An arginine on a loop of the target, AmmeMemoRadiSam system protein A from Glycomycetaceae, lay where the framework and CDR3 of a designed nanobody met. Nearby strands and helices made up much of the remaining site.

Target sequence: MEPNLGPVLTALARSAVATSFGPRPPGAAELLADTPPALAEKAATFVTLEREHALRGCIGTLVALRPLGVDVVRNARLAARDPRLPPVEADEVPGLTVKVAVLTPAEPLAAQDFPALLDALRPGADGLTLKDGDGRRATFLPSVWAAQPDPERFVAALLRKGGWPRRSWAGDLRSAPWPKGLRAERYGTVEYVSAP

Starting nanobody: QVQLQESGGGLVQPGGSLRLSCAASGFSEFVLFMSWVRQAPGEGREWVSMIYVPNGSTYYADSVKGRFTIARDNVKNTLYLLMDSLKSDDTAVYYCARLDAFFSYFNLEQYWGQGTQVTVSS

Predicted complex (target, then binder):
Amino acid sequence: MEPNLGPVLTALARSAVATSFGPRPPGAAELLADTPPALAEKAATFVTLEREHALRGCIGTLVALRPLGVDVVRNARLAARDPRLPPVEADEVPGLTVKVAVLTPAEPLAAQDFPALLDALRPGADGLTLKDGDGRRATFLPSVWAAQPDPERFVAALLRKGGWPRRSWAGDLRSAPWPKGLRAERYGTVEYVSAP
Amino acid sequence: QVQLQESGGGLVQPGGSLRLSCAASGFSEFVLFMSWVRQAPGEGREWVSMIYVPNGSTYYADSVKGRFTIARDNVKNTLYLLMDSLKSDDTAVYYCARLDAFFSYFNLEQYWGQGTQVTVSS
């Protein structure tokens, strides 16, 4: 279903950045003319810009709120002006490595304790979102498995990131108390890369 | 918690030199960038210089190239900015900044120092 979207999405991201330097940049609708209908489907994306192997910006969306193509244009332009880094200059754009990650739809994991959650996870494959009814929410993209391949440490680090109490993540996870209202979702990502 | 503390600022005549230091506390294994950023009165922030920690690559704003040198002492966990041939336009508060990446670029954390004043006047 996605045979050739990679070149389309990465070219779109690069074009969104390249056209952003004038006084009236073209809007997403103009940039999306003649793109495949798949770009009209709602999706969440991350755009990463690199120059000579160093990060130039990374901005993404966690919830599929807008069409795939619109989300890519938005995130590409924001990544080029990531406030944590110097802004990308117009003459850098041809030399950028452009990465577009598209999140697949999240699906619930049916787990009521940590042994069940750990048994259901697919290390190396699953992005994991944890959330409760009190506003806590945290996610790790599938790429995090490369840095943390141990499922227990992966989940413990995610609980820590989301601000859950230490008693849930600081010790043996398989015997830890399950936080009230905790729910888990899994998702995947597909990443497309365009070198300079 | 990461804390950054700048020192070495002061009053200097045009053509003079200063060395700024930034002492960092906390774990440094996830450090992606360390930077100097300056802000003159009534102006926006300007990224002066950066080190990309994984490979040591450096960046300098055009306004300071050839006059300023950034360096990092990994043992002391200290960032330096050597400033030579200072001009009145270099007058600003200089901030140390550190960007950490925990596992991936999605988990970036930015830390700032409180700043040190550099004044270049005749």

Every structure and binding effect here was predicted by a model, and none was measured. Numbering runs sequentially along each chain, without an antibody scheme. Each mutant was compared with the parent sequence, meaning the best design up to that point.

## Mutant 1: F106->I and N107->Q

In CDR3, F106 rested against target F46 and L141, while N107 touched target F140 and hydrogen-bonded to K161. Editing both was predicted to weaken binding greatly. The model found no reliable pose, so neither edit could be singled out.

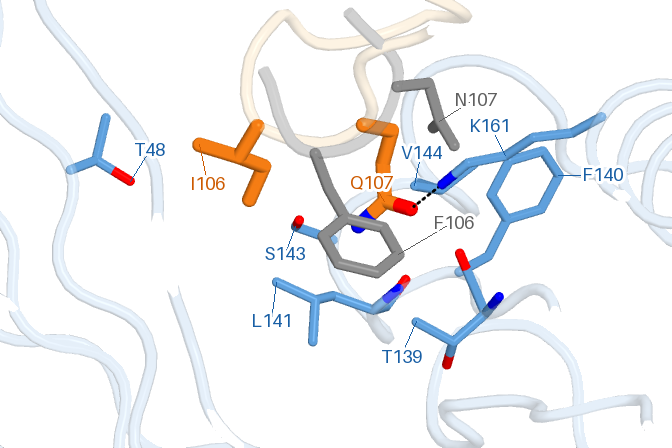
F106->I and N107->Q near target F140, L141 and K161, with old side chains gray, new ones orange and target residues blue. These views use one predicted model apiece and draw its polar contacts as dashes; some don't hold up in repeat predictions, and the text doesn't count them.

## Mutant 2: L32->F

L32 in CDR1 leaned on target L55. With phenylalanine there, the nanobody was much less likely to bind, by the model. No convincing complex formed, perhaps because the larger, rigid ring did not fit.

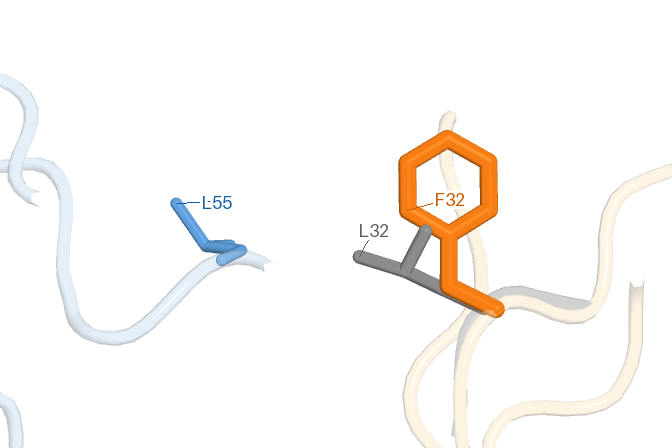
L32->F beside target L55, overlaid on the parent's pose.

## Mutant 3: L108->I

CDR3's L108 lay against target L55 and R84. Swapping it for its isomer was expected to hurt badly, and the model could not place the binder with confidence. Isoleucine branches next to the backbone, which may have disturbed the loop's shape.

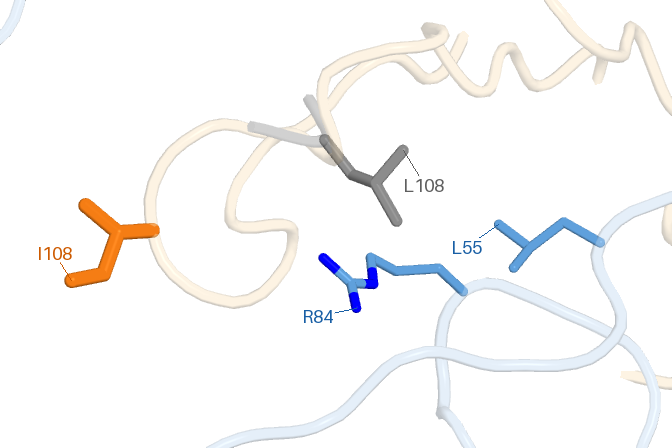
L108->I with target L55 and R84, overlaid on the parent's pose.

## Mutant 4: F106->S and Q110->L

These CDR3 edits replaced the ring touching target F46 and L141 and the glutamine touching target R84. Together they were predicted to weaken binding. The nanobody docked differently, with S106 just grazing target G60 and L110 making no consistent contact. Either loss could have unsettled the pose.

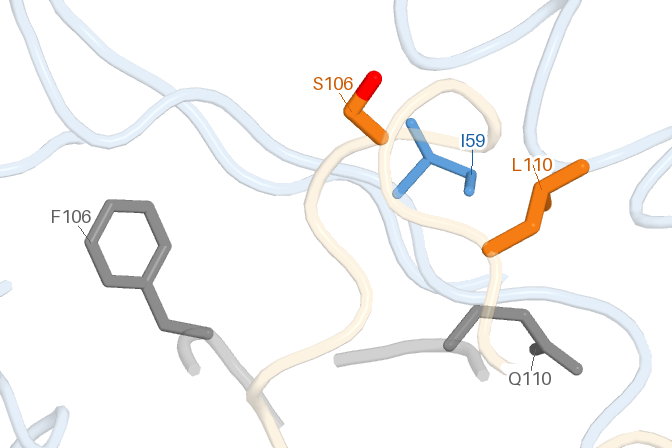
F106->S and Q110->L with target I59, the old binder superposed on the new pose.

## Mutant 5: F33->Y

F33 in CDR1 contacted target L85. Adding a hydroxyl was predicted to strengthen binding, and this became the parent sequence. Y33 kept that contact, reached target L55 and hydrogen-bonded to its backbone. The likely benefit was a polar anchor gained without giving up the ring's packing.

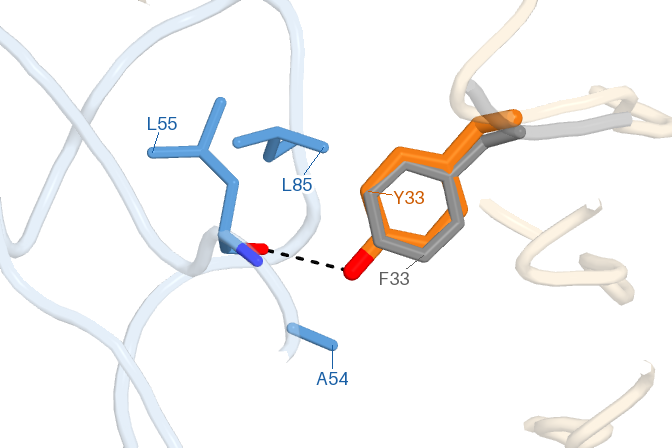
F33->Y among target A54, L55 and L85.

## Mutant 6: F103->N and N107->Q

CDR3's F103 nestled among target F140, V144, A147, Q148 and A157, while binder N107 engaged target F140 and K161. The double edit was expected to hurt.

N103 retained only target A147, whereas Q107 kept both partners and the hydrogen bond. Elsewhere, binder Y105 gained a hydrogen bond to target E50, and binder Y52 lost its bond to the target H53 backbone. The missing ring seemed the likelier cause, though the edits were not separated.

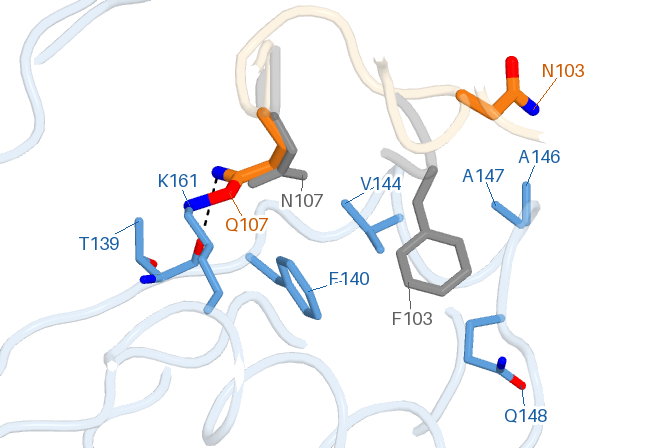
F103->N and N107->Q near target F140, V144, A147 and K161.

## Mutant 7: L108->I

The CDR3 leucine against target L55 and R84 was edited again, now with Y33 in the binder. This too was predicted to weaken binding sharply, leaving no trustworthy pose. The added CDR1 hydrogen bond apparently could not compensate.

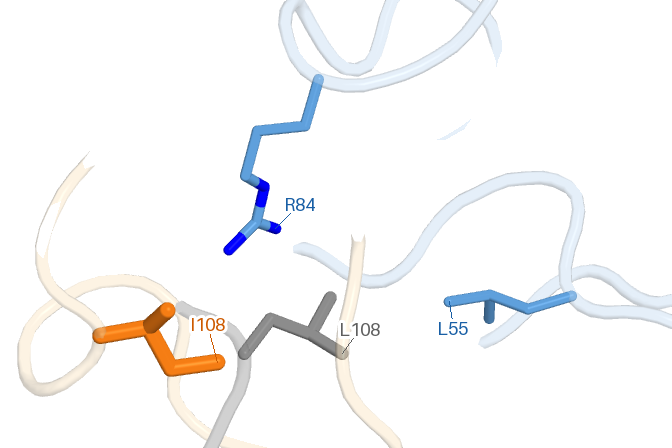
L108->I beside target L55 and R84, placed in the parent's pose.

## Mutant 8: M50->R and Q110->T

M50 in CDR2 touched target P86, and Q110 in CDR3 touched target R84. By the model, this mutant was far less likely to bind. R50 still reached the proline but sat close to target R56, while T110 hardly met target R84. Repulsion between positive charges and lost packing could both have contributed.

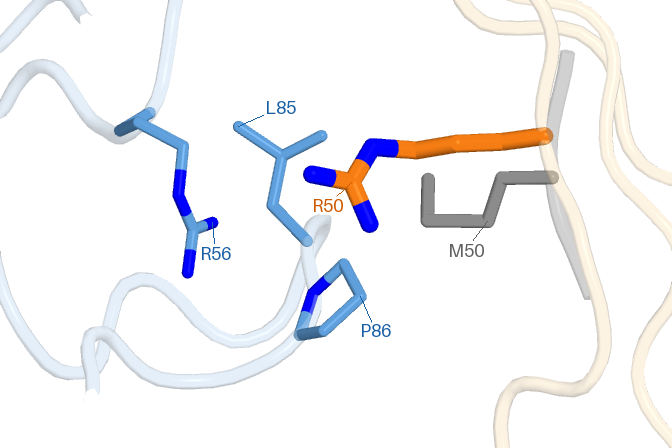
M50->R near target R56, L85 and P86.

## Mutant 9: F106->H

In the current parent sequence, CDR3's F106 contacted target F46, C58 and L141. Histidine was expected to help, and the edit was carried forward.

H106 kept target F46 and L141 but not C58, and binder Y33 stopped packing against target L55. Those contacts did not explain the gain. Possibly a smaller, more polar ring suited the surroundings better.

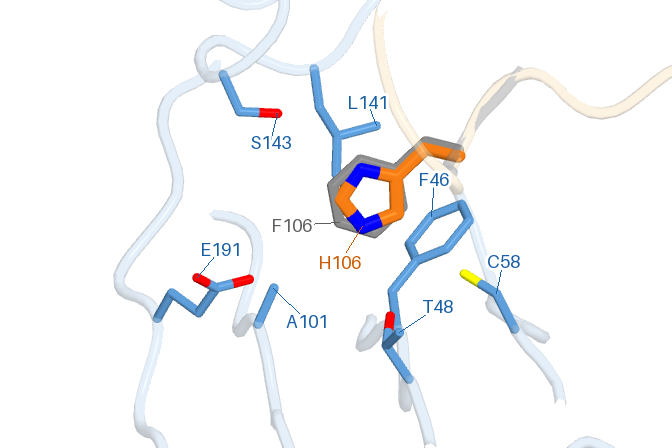
F106->H among target F46, T48, C58, L141 and E191.

## Mutant 10: Y33->I

CDR1's Y33 hydrogen-bonded to the backbone of target L55 and rested on L85. Isoleucine was predicted to weaken binding severely. I33 made no such bond and only brushed target L85, suggesting that hydrophobicity was of little use without the reach of an aromatic ring.

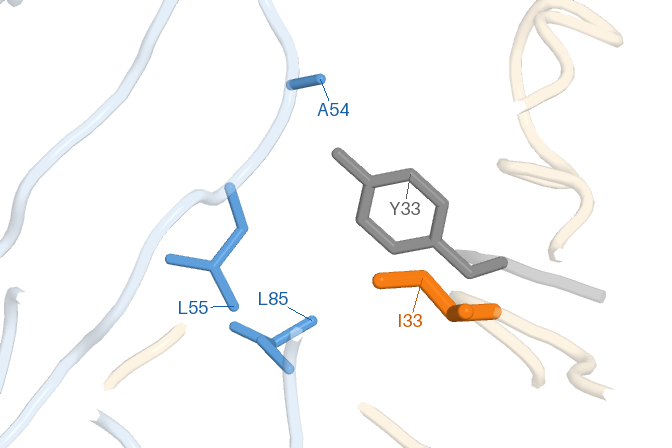
Y33->I near target A54, L55 and L85.

## Mutant 11: S104->R

S104 in CDR3 made only glancing contact with target S143 and V144. Arginine there was expected to hurt a great deal. R104 found no stable partner, and binder H106 lost touch with target F46. The small serine may have mattered for letting the loop seat its neighbours.

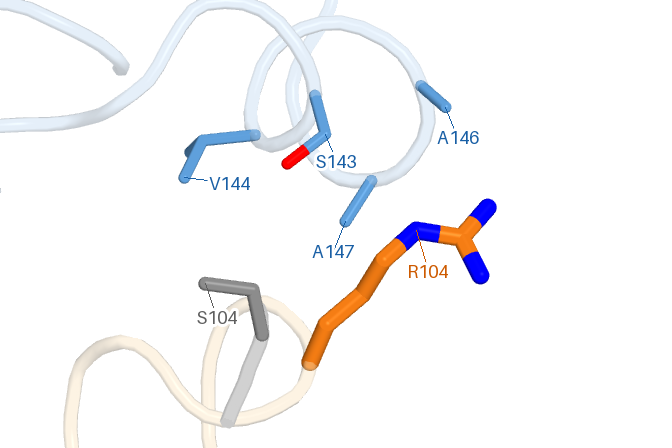
S104->R beside target S143, V144, A146 and A147.

## Mutant 12: F103->L

This edit replaced the CDR3 ring lying among target F140, V144, A147, Q148 and A157. The model rated the mutant much less likely to bind. The pose changed, and L103 met target L141 instead. Leucine probably lacked the broad, flat face needed to span the original patch.

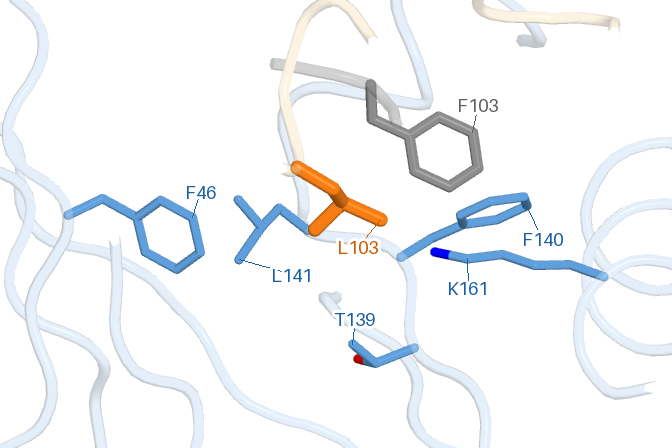
F103->L with target F46, F140 and L141, the old binder superposed on the new pose.

## Mutant 13: H106->L

CDR3's H106 sat against target F46 and L141. Leucine was predicted to weaken binding greatly. L106 touched the same residues, so the contacts offered no explanation. A preference for a flat ring would fit this result, along with the paired edits that put isoleucine or serine here.

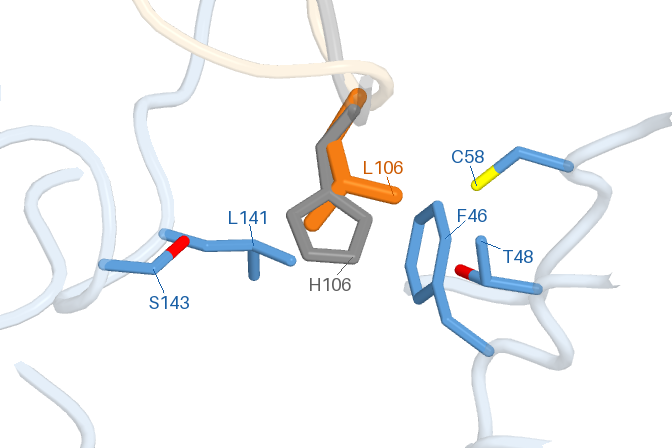
H106->L among target F46, C58 and L141.

## Mutant 14: Y52->N and F103->Y

Y52 in CDR2 touched target A54 and hydrogen-bonded to the H53 backbone, while CDR3's F103 covered the patch around target F140 and V144. The pair of edits was expected to help, and both entered the parent sequence.

Y103 kept all of phenylalanine's partners. N52 lost the hydrogen bond and merely skimmed target A54, and binder Y105 lost contact with target C58. Tyrosine's hydroxyl may have suited a patch that included the polar target Q148, but neither edit was tested alone, so the credit stayed with the pair.

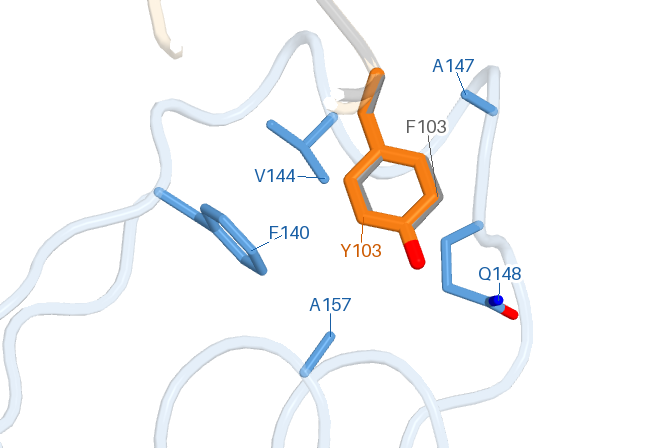
F103->Y against target F140, V144, A147, Q148 and A157.

## Mutant 15: L108->M

CDR3's L108 still contacted target L55 and R84. Methionine was predicted to leave binding about the same, and the parent sequence kept leucine. M108 held both contacts, and binder Y105 regained target C58. A flexible, unbranched chain could presumably mimic leucine where isoleucine could not.

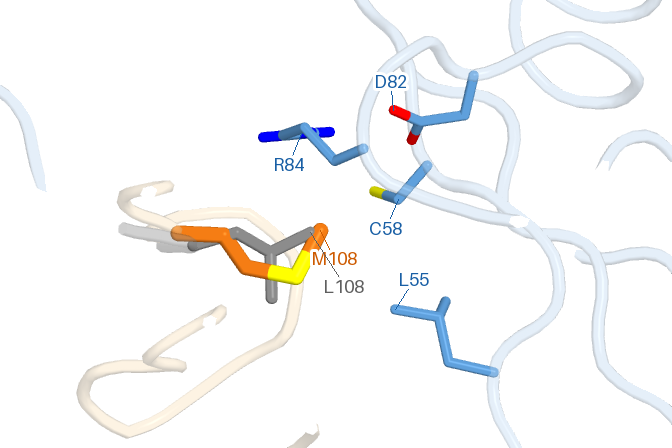
L108->M near target L55, C58, D82 and R84.

## Mutant 16: Y103->H

Y103 in CDR3 spanned target F140, V144, A147, Q148 and A157. Histidine was expected to hurt severely. The binder shifted, leaving H103 in faint contact with target L141. Its ring was probably too small and polar for this mostly hydrophobic surface.

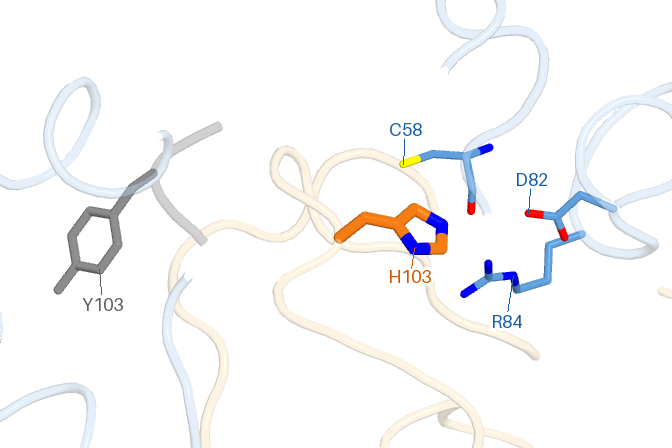
Y103->H with target C58, D82 and R84, the old binder superposed on the new pose.

## What the predictions favored

The best design was mutant 14, carrying F33->Y, Y52->N, F103->Y and F106->H. Its interface was confidently modelled, and it was predicted to be far more likely to bind than the starting nanobody.

Final sequence: QVQLQESGGGLVQPGGSLRLSCAASGFSEFVLYMSWVRQAPGEGREWVSMINVPNGSTYYADSVKGRFTIARDNVKNTLYLLMDSLKSDDTAVYYCARLDAFYSYHNLEQYWGQGTQVTVSS

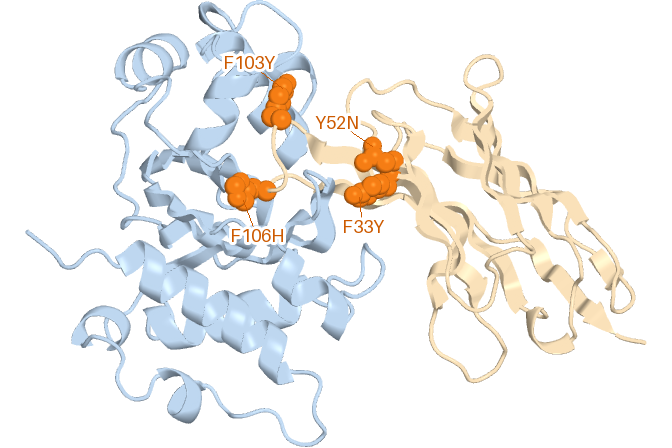
The final complex, with the target pale blue, the binder pale orange and side chains that differ from the start as orange spheres.

In CDR3, the predictions favored a large aromatic at 103, covering target F140 and the helical surface around V144. They preferred histidine at 106, against target F46 and L141, and leucine or methionine at 108, against target L55 and R84. In CDR1, they favored leucine at 32 and tyrosine at 33, whose side chain could both reach target L85 and bond to the L55 backbone.

Other contacts supported the final interface without being tested individually. Binder W47, M50, Y59, L99 and Q110 lined the target loop from R84 to P86. Binder Y105 lay on target T48, E50 and L55, and binder N107 hydrogen-bonded to target K161.

The changes to avoid in the binder, by the model, were extra bulk at 32 or 104, branching next to the backbone at 108, aliphatic replacements for the rings at 33, 103 and 106, a small polar residue at 103, and possibly a positive charge at 50, near target R56.